The target is a diadenosine tetraphosphatase related serine threonine protein phosphatase from Lacticaseibacillus.

Target sequence: MTVIAVSDIHGSMTVMGHLRRMQAKYPDAVTVFCGDYIDGHPHSAEVVRSIMRQVADGRAYAILGNHDQMLLDYLRDDVNRQAWFMNGGDKTVASMVHAATGKDMPPESDASRHAMIDKYTDMGEFIAQLPTMCVYGKIIFIHAGFDLSKADPLRDTSAVDRIWIREDYIYRNDRSEPIFAHNPFDYTLVSGHTPTGLIKGRYDGDETYIETKFPKCPILAVHYDGESPRYFIDGGVHSGYKENQGNIAVFDEETGLLLDSLQTNI

Starting minibinder: MKRRKTAKEMAEEIVRTILDKELKFLGYDGKRYKATVKKEGDQYKVILESEDGKIEFWLSSPLLLYNFLKNQGIIE

Nothing here has been measured; every structure and outcome is a computed prediction.

The first mutant, W58F, is predicted to bind more weakly than the starting binder, which serves as the working design. W58, on the binder's fourth strand, makes backbone hydrogen bonds with target T132 and M133 and rests against M133, L154 and R155. With phenylalanine, the binder has no reliable modelled position on the target. The backbone could in principle pair as before, so the smaller ring is the likely cause.

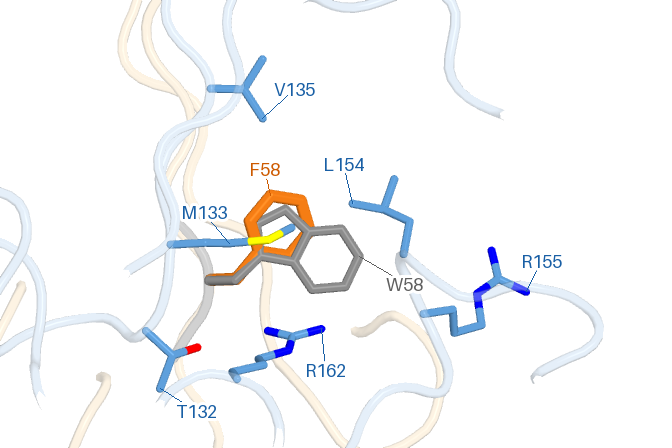
W58F beside target T132, M133, L154 and R155, with the old side chain in gray, the new one in orange and target residues in blue. Only one of the repeated predictions is pictured each time, with dashes for its possible hydrogen bonds; the text follows the consensus of the predictions, so the two can differ.

L59E also ranks worse. The binder's leucine, next along the strand, lies against target P131, while the glutamate mutant cannot be placed with confidence. A carboxylate is probably a poor partner for the nonpolar proline ring.

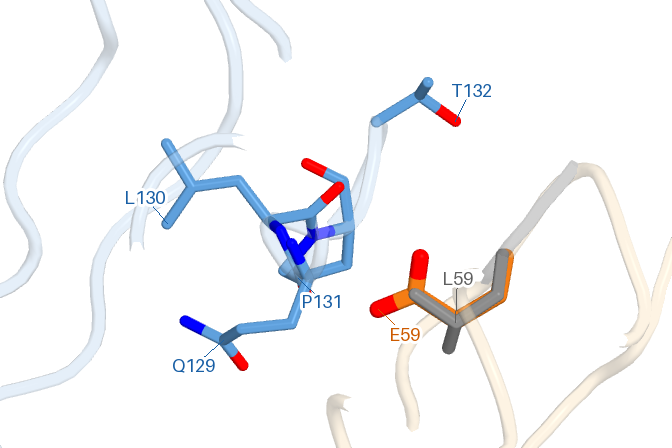
L59E laid onto the working design's pose, with target Q129, L130, P131 and T132.

E56H is expected to reduce affinity. Binder E56 pairs backbone to backbone with V135, on a target strand, and also leans against it. With histidine the binding arrangement becomes uncertain. The glutamate has no salt bridge to the target to lose, and its contacts do not explain the preference.

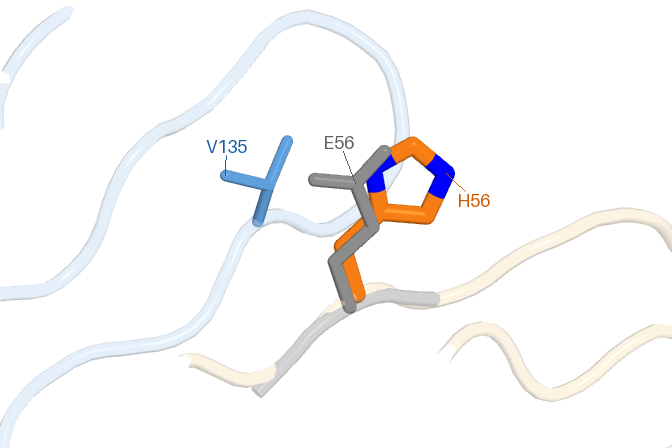
E56H next to target V135.

With W58L, the modelled interaction gets weaker, and no dependable complex emerges. Leucine is hydrophobic, but it presumably cannot cover target M133, L154 and R155 as the broad tryptophan ring does.

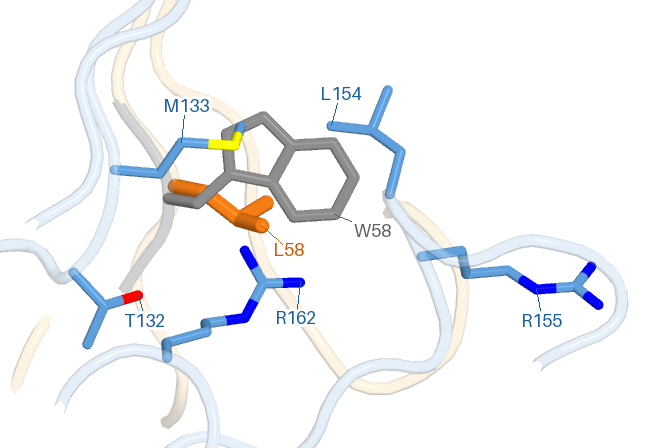
W58L among target T132, M133, L154, R155 and R162.

F68T, in the binder's second helix, is predicted to be deleterious. The phenylalanine sits against target Q129 and P131, whereas the mutant's placement is unclear. Aromatic rings stack well on proline, and threonine is both shorter and less suited to a helix. Either difference could contribute.

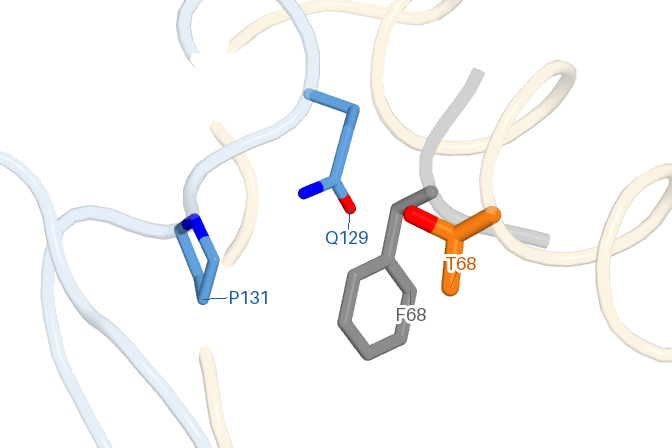
F68T overlaid on the working design's pose, near target Q129 and P131.

F68Y ranks far worse than the working design. It keeps the ring that meets target Q129 and P131 and adds only a hydroxyl, yet it yields no trustworthy bound model. There may be no room or hydrogen-bond partner for that group. Together with the threonine result, this suggests a close fit around phenylalanine.

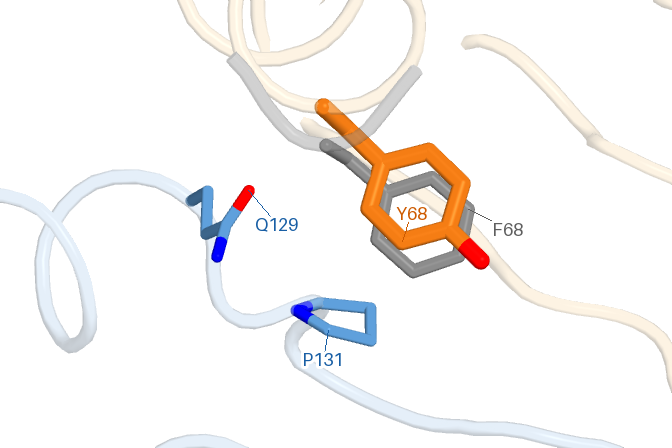
F68Y with target Q129 and P131.

The loop edit D29I is predicted to weaken binding. Binder D29 only grazes target G58, but with isoleucine the whole binder's position is in doubt. So faint a contact does not account for the result; one possibility is that aspartate helps shape the binder's own loop.

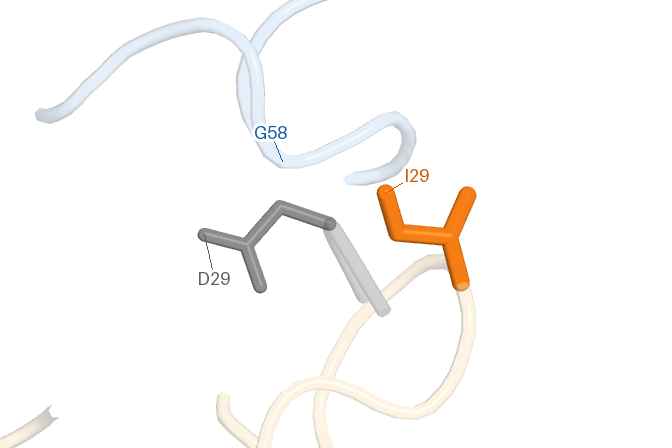
D29I superimposed on the working design's pose, beside target G58.

F57V is expected to reduce affinity sharply. From the binder's fourth strand, F57 nestles against target Y61, P131 and C134, a largely nonpolar patch. The valine mutant finds no convincing way to sit on the target. Valine generally suits strands, so the likelier problem is that it is too small to fill the patch.

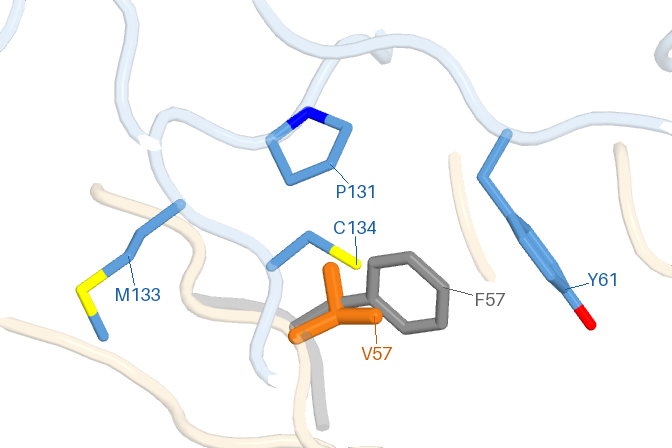
F57V laid onto the working design's pose, with target Y61, P131, M133 and C134.

K24S, on the binder's first strand, is predicted to be neutral. Neither lysine nor serine keeps up any contact with the target, which fits the lack of effect. The edit is not carried forward.

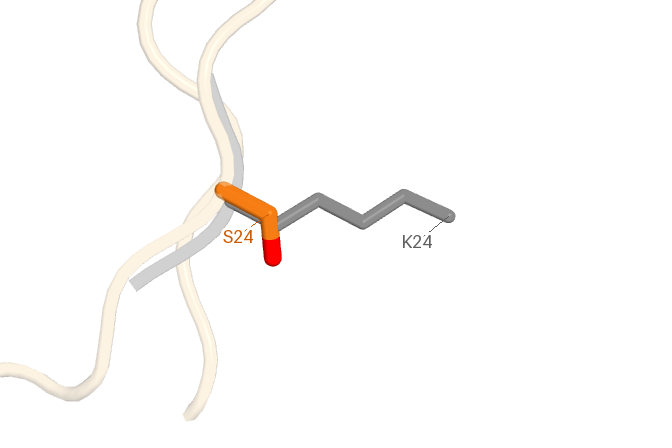
K24S, with no target residue near enough to be drawn.

Y28M ranks about the same as the working design and is not kept either. In a binder loop, the tyrosine brushes target V55, A56, D57 and G58, while methionine brushes only A56. These glancing contacts appear to contribute little.

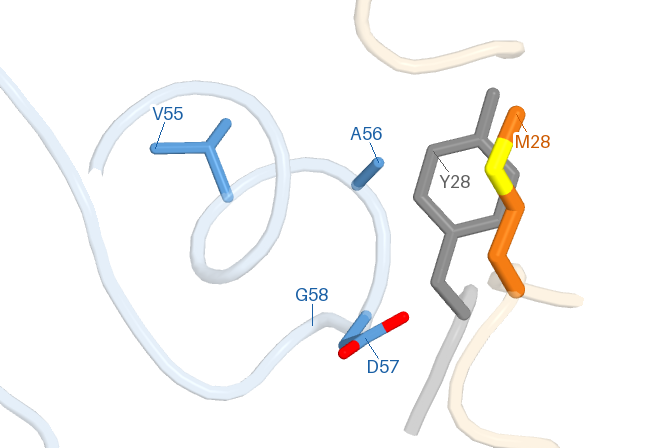
Y28M near target V55, A56, D57 and G58.

The F57K mutant is predicted to bind much more weakly. A flexible, charged side chain replaces the ring that lies against target Y61, P131 and C134, and the complex can no longer be modelled reliably. Lysine has length and valine has hydrophobicity, but this patch seems to need bulk and a nonpolar surface together.

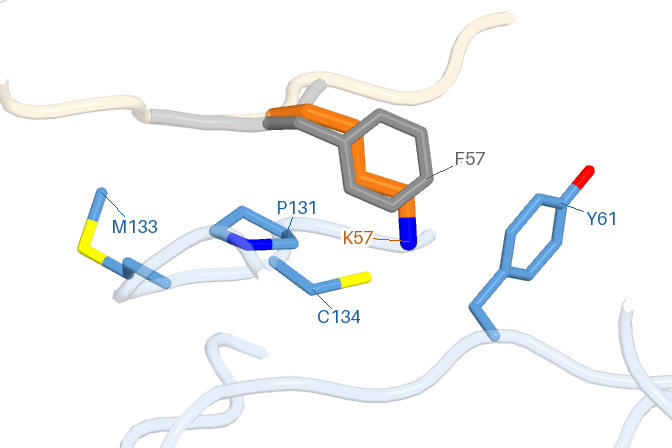
F57K overlaid on the working design's pose, among target Y61, P131, M133 and C134.

W58T ranks worse, so the working design is still the starting sequence. Threonine favors strands but offers little surface to target M133, L154 and R155, and the mutant's binding mode is unresolved. As with phenylalanine and leucine, the inference is that backbone pairing here needs the support of the large tryptophan side chain.

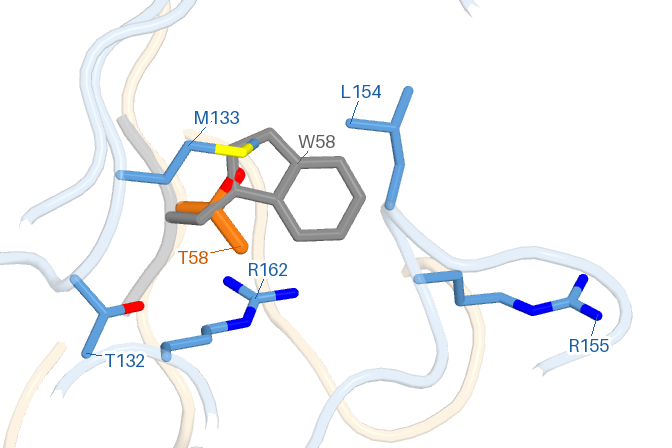
W58T with target T132, M133, L154, R155 and R162.

L64Q is predicted to bind far more tightly and becomes the working design. In the binder's second helix, the leucine touches target A128. Glutamine instead lies against target Q129 and forms a hydrogen bond with the backbone of L130, which a leucine side chain cannot do. Satisfying that backbone group plausibly helps fix the helix in place. Elsewhere, binder Q43 gains a hydrogen bond to target R162, which may also contribute.

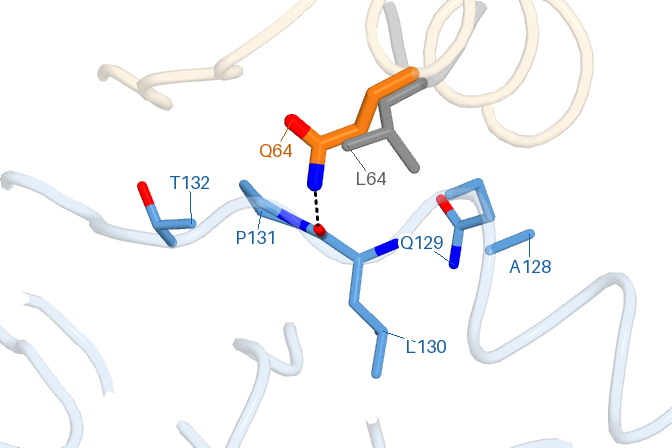
L64Q beside target A128, Q129, L130, P131 and T132.

Adding E40Q to this working design makes the modelled interaction weaker, and the edit is dropped. E40, on the binder's second strand, just reaches target R155, while glutamine makes no lasting target contact. Removing the negative charge may cost some attraction to the arginine, though the contact is too slight to be sure.

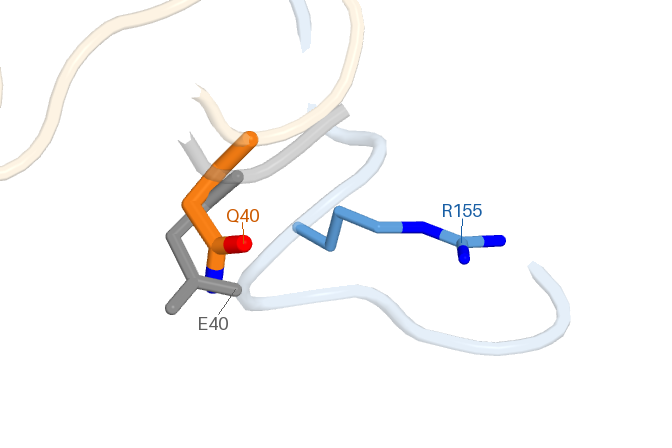
E40Q near target R155.

N71Y is expected to enhance affinity, and it joins L64Q in the working design. The asparagine, in the binder's second helix, meets only target Q129. Tyrosine keeps that contact and extends to E125 and F126, so its ring covers more of the target helix. Binder Q72 also gains a hydrogen bond to target Q129, while binder Q43 loses its hydrogen bonds to target R162 and the backbone of T157. The gains along the helix apparently outweigh those losses.

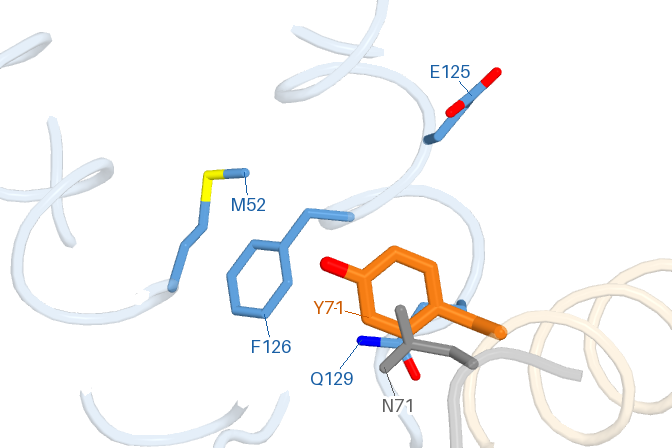
N71Y with target M52, E125, F126 and Q129.

K54E leaves predicted binding about unchanged and is not adopted. On the binder's fourth strand, the lysine lightly touches target V135 and Y136, and glutamate only skims Y136. Binder S60 picks up a contact with target A159, with no evident net benefit. Tolerance of a charge reversal suggests that position 54 is peripheral.

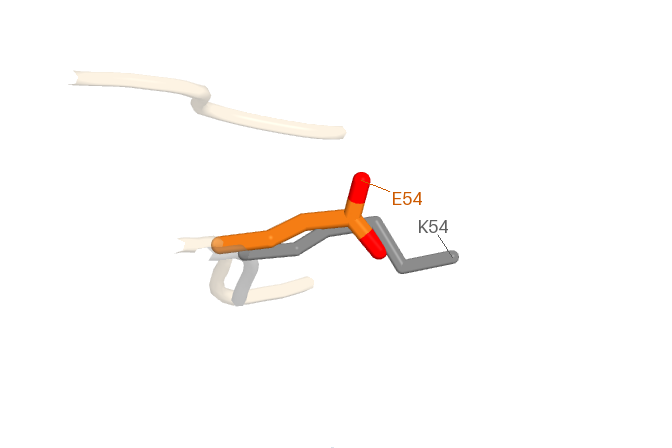
K54E, with no target residue close enough to be shown.

The best design overall carries L64Q and N71Y. It ranks far better than the starting binder, and its interface is predicted with confidence.

Final sequence: MKRRKTAKEMAEEIVRTILDKELKFLGYDGKRYKATVKKEGDQYKVILESEDGKIEFWLSSPLQLYNFLKYQGIIE

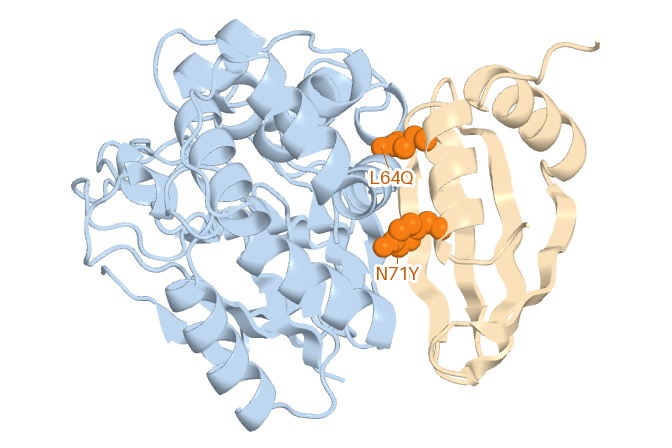
The whole final complex, with the target in pale blue, the binder in pale orange and the side chains changed by L64Q and N71Y as orange spheres.

For this target, the predictions favor a binder strand that makes backbone hydrogen bonds with target T132, M133 and V135, backed by large nonpolar side chains. Binder F57 supplies a ring for target Y61, P131 and C134, and binder W58 a broader one for target M133, L154 and R155. Binder L59 covers target P131, while binder I55, which is untested, contacts target Y61 and Y136. At binder position 56, glutamate is preferred to histidine.

On the binder's second helix, the predictions favor a polar glutamine at 64 to reach the backbone of target L130, phenylalanine at 68 against target P131, and tyrosine at 71 across target E125, F126 and Q129. Binder N67 and Q72 also engage target Q129.

The binder edits they disfavor are smaller side chains at 57, 58 or 68, lysine at 57, glutamate at 59 and a hydroxyl on the ring at 68. The edits tried at binder positions 24, 28 and 54 make little predicted difference. A faint contact is no guarantee that a position is free to change, however, since binder D29 and E40 both rank better than the replacements tried.